Designing a minibinder against an ASCH domain protein

Our target is an ASCH domain protein from the Parcubacteria group: MCDPQGLTPSGVAIYFTKIEKKCQPEHFKKILNGEKNFELRLADWQCQPGDILILREWDPETKDYTGRQIEKEVGYILKTKNITFFSKADAEKYGYQVIGFK

Our starting binder has 94 residues: GLSEKEKRENAMFARFALAMFKLAKKLAEEFEKKGLSRKEFERRFKRRGREIIASFLKESKKKGIKLSENNLKLFQEEVLELGEEYLDEIEAEQ

Computed backbone of the complex, before any changes:
Amino acid sequence: MCDPQGLTPSGVAIYFTKIEKKCQPEHFKKILNGEKNFELRLADWQCQPGDILILREWDPETKDYTGRQIEKEVGYILKTKNITFFSKADAEKYGYQVIGFK
Amino acid sequence: GLSEKEKRENAMFARFALAMFKLAKKLAEEFEKKGLSRKEFERRFKRRGREIIASFLKESKKKGIKLSENNLKLFQEEVLELGEEYLDEIEAEQ
């Protein structure tokens, strides 16, 4: 059985990845119920349209995963580095990215 | 892949998101120069943000592009949170 990550007979590799990210309960709830269809994150990691974000609900009060998760396909990515206006060191270095879900 | 409808929707949201970041940048610069209090930063961001949301919703209806008001409001809230974190850093340095 061919892995979609590059074992196709046509010689065209199609590679999409699954990326796990912690998601605080308040945002997780809104994504789960359809109110929120994006993620705004520091752009110190990469993804591309077609990737799957595995959002694992993580409660900062208990410092543990709740056991809930949801998978969302990346639809588009907006990078903000060249429009940077926050002086926080990581934000200056990386910028932010807006990841819109399909 | 994405339909032409989905591409138009994504493009409009991206334009909206950029407008919100630019608003936050402008007000954060005014705060850093001490021309704005934290309270006034929040007040102006919320007021101008509502105007931007209304403008994009009007444009979306005119063009037949689906744009969720709730999604726009939630994005505005998240950008405000980032802006307030930045103001916290400035105040800690002063």
């Amino acid at each position: 059985m061919c892995d979609p990550q590059g074992l196709t007979p046509s010689g065209v590799a199609i590679y999409f990845t699954k990326i796990e990210k912690k998601c605080q309960p308040e945002h997780f709830k809104k994504i789960l119920n359809g109110e929120k269809n994006f993620e705004l994150r520091l752009a110190d990691w990469q993804c591309q349209p077609g990737d799957i974000l595995i959002l694992r609900e993580w409660d900062p009060e208990t410092k543990d995963y709740t056991g809930r998760q949801i998978e969302k396909e990346v639809g588009y990515i907006l990078k903000t580095k060249n429009i940077t206006f926050f002086s926080k060191a990581d934000a200056e270095k990386y910028g932010y990215q807006v990841i819109g879900f399909k | 892949g994405l339909s032409e409808k989905e591409k138009r929707e994504n493009a409009m949201f991206a334009r909206f998101a950029l407008a919100m970041f630019k608003l936050a940048k402008k007000l954060a610069e005014e705060f850093e120069k001490k021309g704005l209090s934290r309270k006034e930063f929040e007040r102006r961001f919320k007021r101008r943000g509502r105007e931007i949301i209304a403008s994009f919703l009007k444009e979306s209806k005119k063009k037949g592009i689906k744009l969720s008001e709730n999604n726009l409001k939630l994005f505005q809230e998240e950008v405000l949170e980032l802006g307030e974190e930045y103001l916290d850093e400035i105040e800690a340095e002063q």

Let's look at the site. The target's strands present a largely hydrophobic surface, including F38, L40, L78, Y96 and V98. A loop adds F85, F86 and K88, and a more polar stretch runs through H27, K30, E35, K36 and N37. The binder meets this site mainly with helices 1 and 3.

Every structure here is predicted, and every change in binding is computed rather than measured. In each round, we make swaps in the parent sequence, meaning the best design so far, and compare the variant with it. Swap positions always refer to the binder.

1. We begin with L to M at position 2 and E to R at position 6. Introduced into this binder, they have essentially no effect on predicted binding. In the binder's opening loop, M2 lies against target G75, whereas L2 lies against K102. On helix 1, R6 turns a glancing contact with target K102 into a closer one and hydrogen bonds to the backbone of target F101. New contacts need not add up to a gain, and we keep the parent sequence.

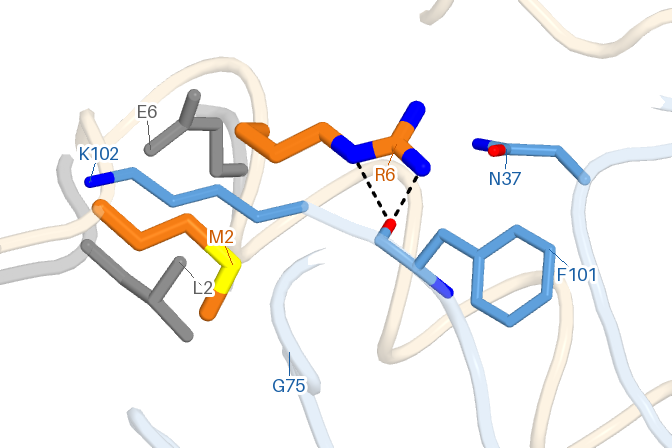
L to M at position 2 and E to R at position 6, with old side chains gray, new ones orange, and target N37, G75, F101 and K102 blue. Only one of the repeated predictions is pictured each time, with dashes for its possible hydrogen bonds; the text follows the consensus of the predictions, so the two can differ.

2. Next come L to V at position 18 and F to Y at position 21, both on helix 1. Of the parent sequence and this variant, the better predicted binder is the parent, by far. Binder L18 normally rests on target L78 and I83, and binder F21 on target L40, T80 and V98. The variant cannot be placed reliably, so we can only infer that a shorter side chain, an added hydroxyl, or both suit this greasy patch poorly.

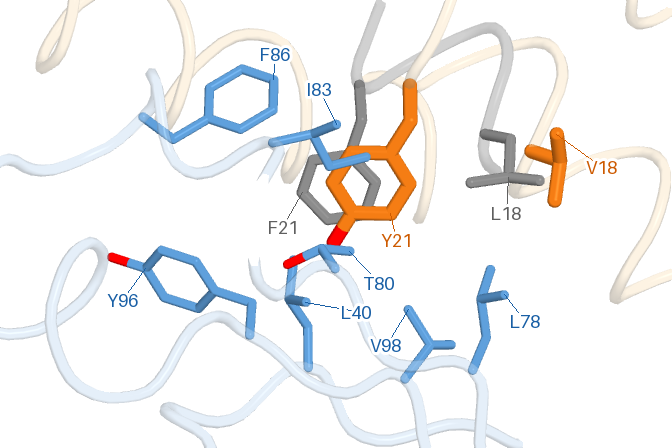
L to V at position 18 and F to Y at position 21, with target residues including L40, L78, I83 and V98.

3. On helix 3, we try E to R at position 78 and L to W at position 82. The computed verdict: a large loss. Binder E78 touches target H27 and F38 and forms a salt bridge with K36, while binder L82 fits against target L40, F86 and Y96. No dependable bound arrangement emerges for the variant. Arginine may repel the lysine, and tryptophan may be too bulky.

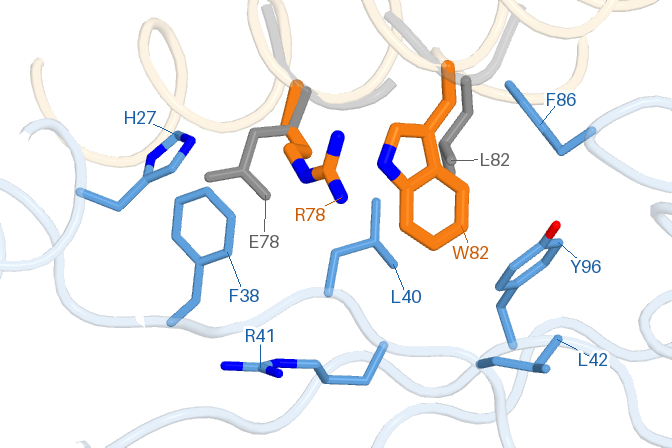
E to R at position 78 and L to W at position 82, with target residues including H27, F38, L40 and Y96.

4. Now take N to S at position 70 and E to K at position 78. With both included, the binder is expected to underperform the parent sequence. On helix 3, S70 engages target E35 more closely than N70 does and hydrogen bonds to its backbone. But binder K78 gives up target H27, F38 and the K36 salt bridge, settling against L40. That loss plausibly outweighs the new hydrogen bond.

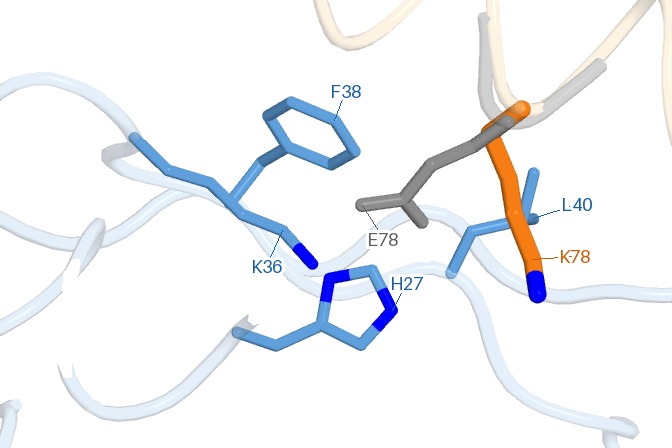
E to K at position 78, with target H27, K36, F38 and L40.

5. This round pairs K to T at position 25 with E to Y at position 78. The prediction on our target: a severe impairment. In the parent sequence, K25 on helix 1 leans on target F85. The variant's placement is too uncertain to read contacts from. Tyrosine lacks the charge for a salt bridge with target K36, which may matter, though the threonine could contribute too.

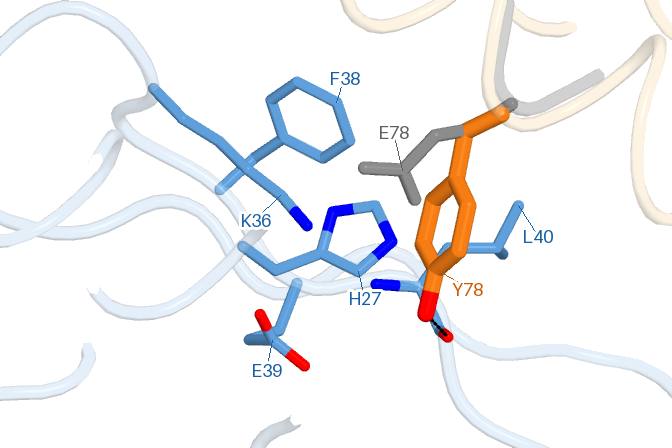
E to Y at position 78, with target H27, K36, F38, E39 and L40.

6. Consider G to W at position 1 with F to Y at position 21. Against the target, this variant is predicted to perform far worse than the parent sequence. Binder G1 only grazes target K102, whereas W1 makes a backbone hydrogen bond to it. Binder Y21 keeps target T80 and V98 but trades L40 for F85. Both variants carrying this tyrosine fare badly, suggesting that its hydroxyl is unwelcome here, although we never see that swap alone.

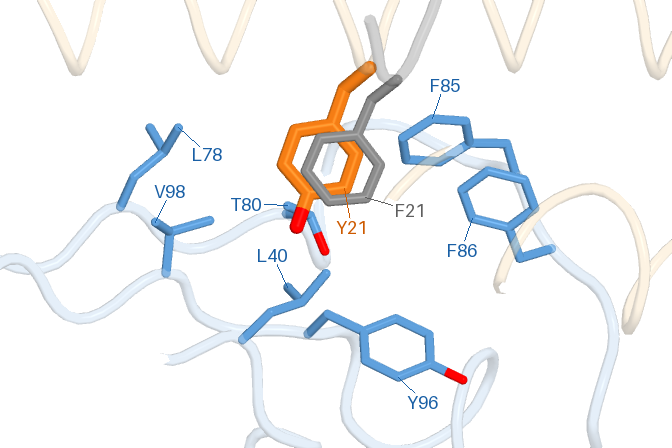
F to Y at position 21, with target residues including L40, T80, F85 and V98.

7. We turn to A to G at position 24 and N to T at position 70. Introduced together, they improve predicted binding. Losing its methyl group leaves position 24, on helix 1, only just in reach of target F85. Meanwhile, binder T70 settles against target E35, which N70 merely brushes. Threonine's branched side chain may fit this edge better, but either swap could be responsible. Both go into the new parent sequence.

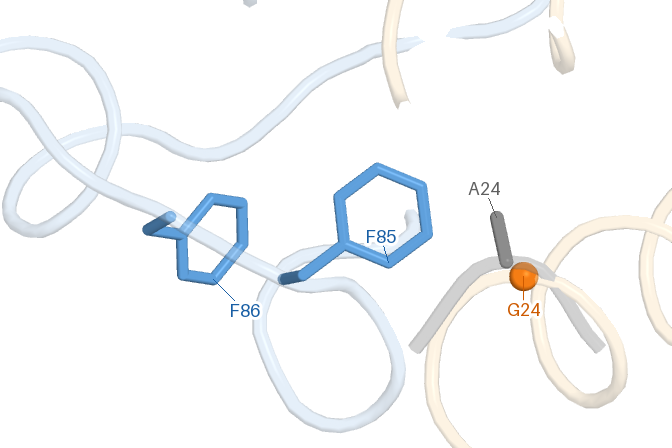
A to G at position 24, with target F85 and F86.

8. Next are A to S at position 14 and L to I at position 74. Between parent and variant, the better predicted binder is the variant. On helix 1, S14 skims target Y76 and L78, just as alanine does. On helix 3, I74 keeps leucine's target partners: K30, E35, K36 and F38. What appears is a salt bridge from binder E77 to target K30, perhaps because isoleucine's shape adjusts the packing nearby. We carry both swaps forward.

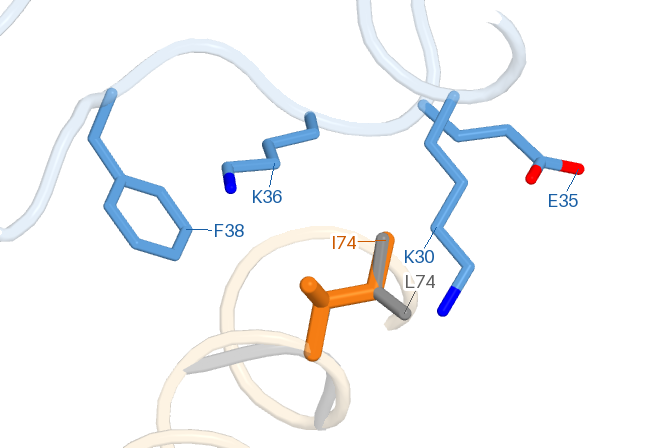
L to I at position 74, with target K30, E35, K36 and F38.

9. We try E to P at position 78 and E to D at position 85. The computed verdict: a heavy loss. Binder P78 touches target F38 and L40, but lacks the glutamate's hydrogen bond to H27 and salt bridge with K36. Binder A28 also leaves target F85. Position 85 of the binder has no lasting contact in either design, so suspicion falls on proline, which can also distort helix 3.

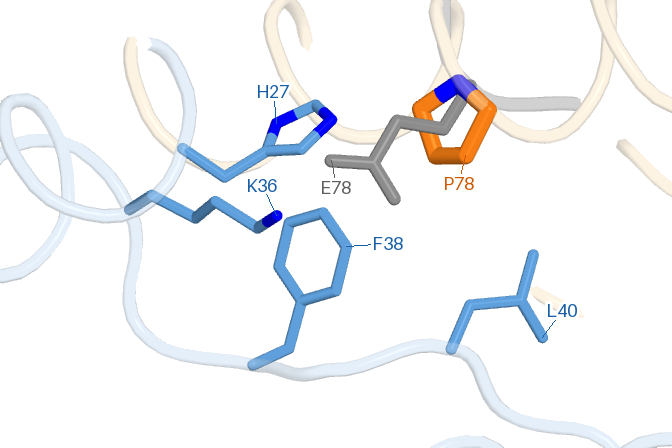
E to P at position 78, with target H27, K36, F38 and L40.

10. Now we reverse two charges: K to E at position 34, on helix 1, and E to K at position 85, on helix 3. With this pair included, the binder is expected to outbind the parent sequence. Neither position holds a steady target contact before or after, so direct contacts don't explain the gain. Elsewhere, binder F21 picks up target F85 and Y96, and binder K22 reaches I83. Binder F13 leaves target Y76, while binder K25 and A28 leave F85. This variant becomes our parent sequence.

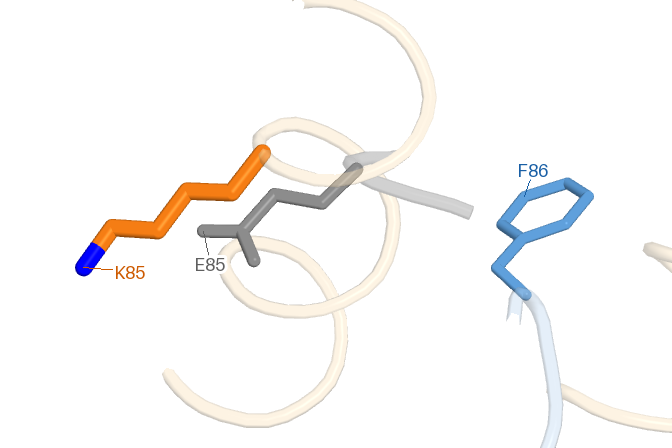
E to K at position 85, with target F86.

11. This round brings V to F at position 79 and G to F at position 83, both on helix 3. The prediction on our target: an impairment. Binder V79 already touches target F85, while binder G83 only skirts F85 and F86. Both new rings meet F85, and some neighboring contacts form, but binder F21 loses target F85, binder L18 loses L78, and binder A28 loses F86. The extra bulk may be displacing useful packing.

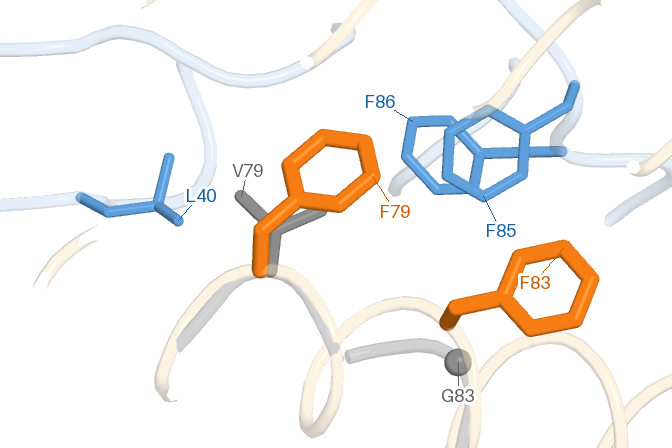
V to F at position 79 and G to F at position 83, with target L40, F85 and F86.

12. Take K to R at position 7 with F to L at position 75. Against the target, the variant's modelled performance is worse than the parent's. Position 7, on helix 1, makes no persistent contact either way. On helix 3, F75 spans target F38 and V98, whereas L75 reaches only F38. Other contacts rearrange too, with binder F21 losing target F85. Leucine is hydrophobic, but probably too small to replace this ring.

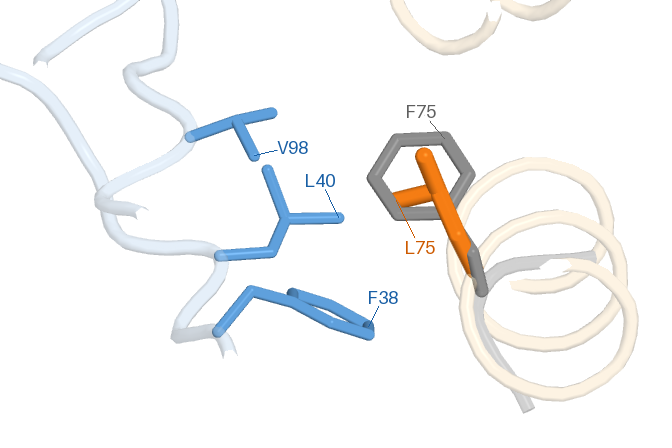
F to L at position 75, with target F38, L40 and V98.

13. Next come F to R at position 31 and E to V at position 78. Introduced into this binder, they impair predicted binding. F31, on helix 1, sits against target F86, and arginine fails to hold that contact. Binder V78 touches target F38 and L40 but abandons H27 and K36, and binder E89 stops packing against target K88. Each swap removes a plausibly useful interaction, so we cannot divide the blame.

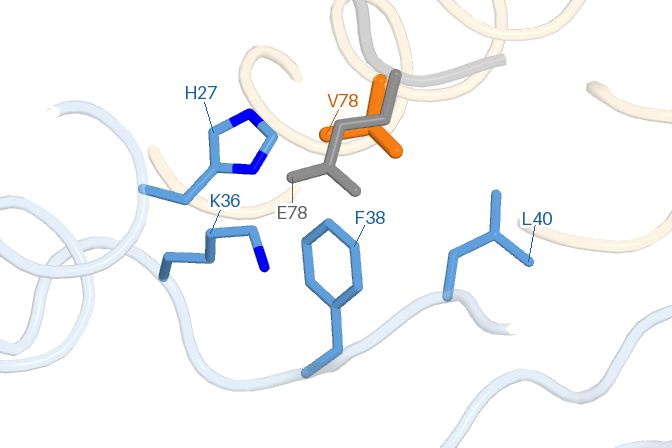
E to V at position 78, with target H27, K36, F38 and L40.

14. Here we combine G to W at position 1 with Y to L at position 86. Of the two designs, the better predicted binder is the parent sequence. Binder W1 finds target F16 in place of glycine's faint contact with K102. On helix 3, L86 retains target F86 and K88 but loses S87. Tyrosine's broad ring may cover that loop better, though the tryptophan, present in another losing variant, could also be costly.

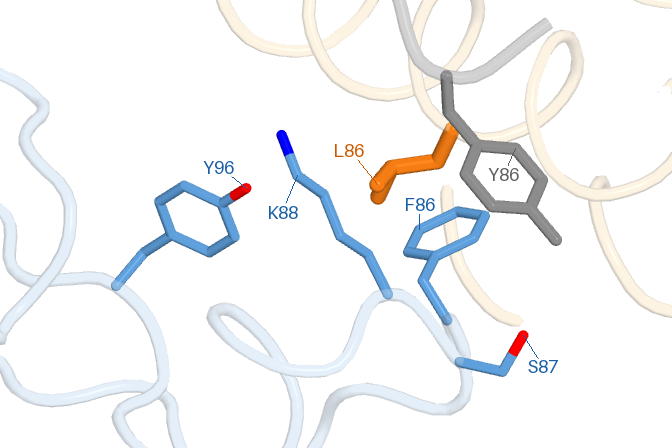
Y to L at position 86, with target F86, S87, K88 and Y96.

15. We try S to K at position 14 and E to P at position 77. The computed verdict: a large loss. Binder K14 loses serine's light touch on target Y76 and L78, and binder P77 forfeits the salt bridge to target K30. The whole binder shifts, its L18 leaving target L78 and its F21 leaving F85 and Y96. Proline may bend helix 3, or the long lysine may not fit.

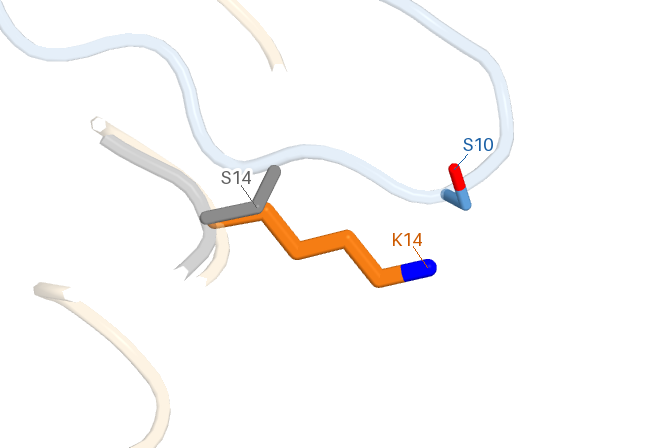
S to K at position 14, with target S10 and the old binder overlaid on the new pose.

16. Now take F to Y at position 31 and I to L at position 74. With both included, the binder is expected to fall short of the parent sequence. Binder Y31 loses its hold on target F86, as do binder A28 and F41, despite new contacts elsewhere. Binder L74 keeps isoleucine's partners, but the bridge from binder E77 to target K30 disappears. That mirrors round 8 and suggests that isoleucine supports the bridge, though the new hydroxyl could equally explain the loss.

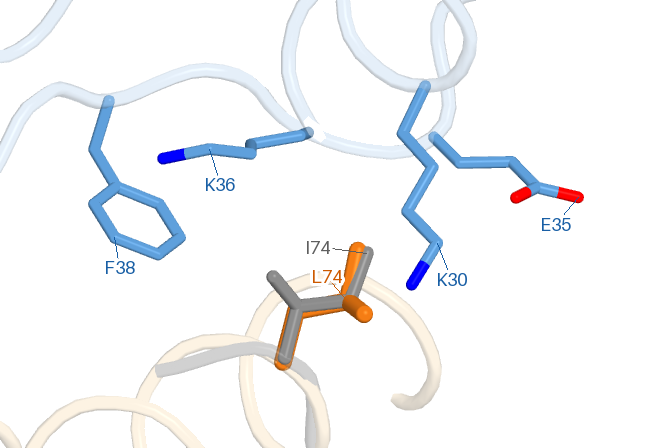
I to L at position 74, with target K30, E35, K36 and F38.

Our best design is therefore the one from round 10: GLSEKEKRENAMFSRFALAMFKLGKKLAEEFEKEGLSRKEFERRFKRRGREIIASFLKESKKKGIKLSETNLKIFQEEVLELGEKYLDEIEAEQ

It carries S14, G24, E34, T70, I74 and K85. It is predicted to bind far better than the starting design, and its interface is modelled with confidence.

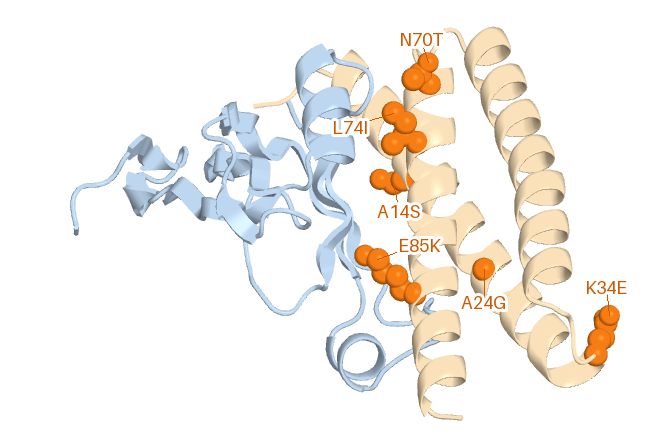
The final complex, with the target pale blue, the binder pale orange, and side chains that differ from the start as orange spheres.

So what does this target want? The predictions favor hydrophobic side chains over its strands: binder L18 on target L78, F21 and L82 on target L40 and Y96, F13 and I74 on target F38, and F75 across target F38 and V98. They also favor enclosing target F86 with binder A28, F31, F41, Y86 and L87.

Around that core, they favor acidic residues facing lysines, with binder E77, E78 and E89 paired to target K30, K36 and K88, respectively. Compact polar residues serve the edge, where binder T70 meets target E35 and binder N71 hydrogen bonds to the backbone of target N37. Positions without direct contacts, such as binder 34 and 85, can matter as well.

Because the swaps come in pairs, lessons about single positions remain inferences. Still, every variant that replaces binder E78 is predicted to bind worse. The predictions also lean against prolines in helix 3, hydroxyls on binder F21 or F31, smaller side chains at positions 75 and 86, and bulky rings at positions 79, 82 and 83.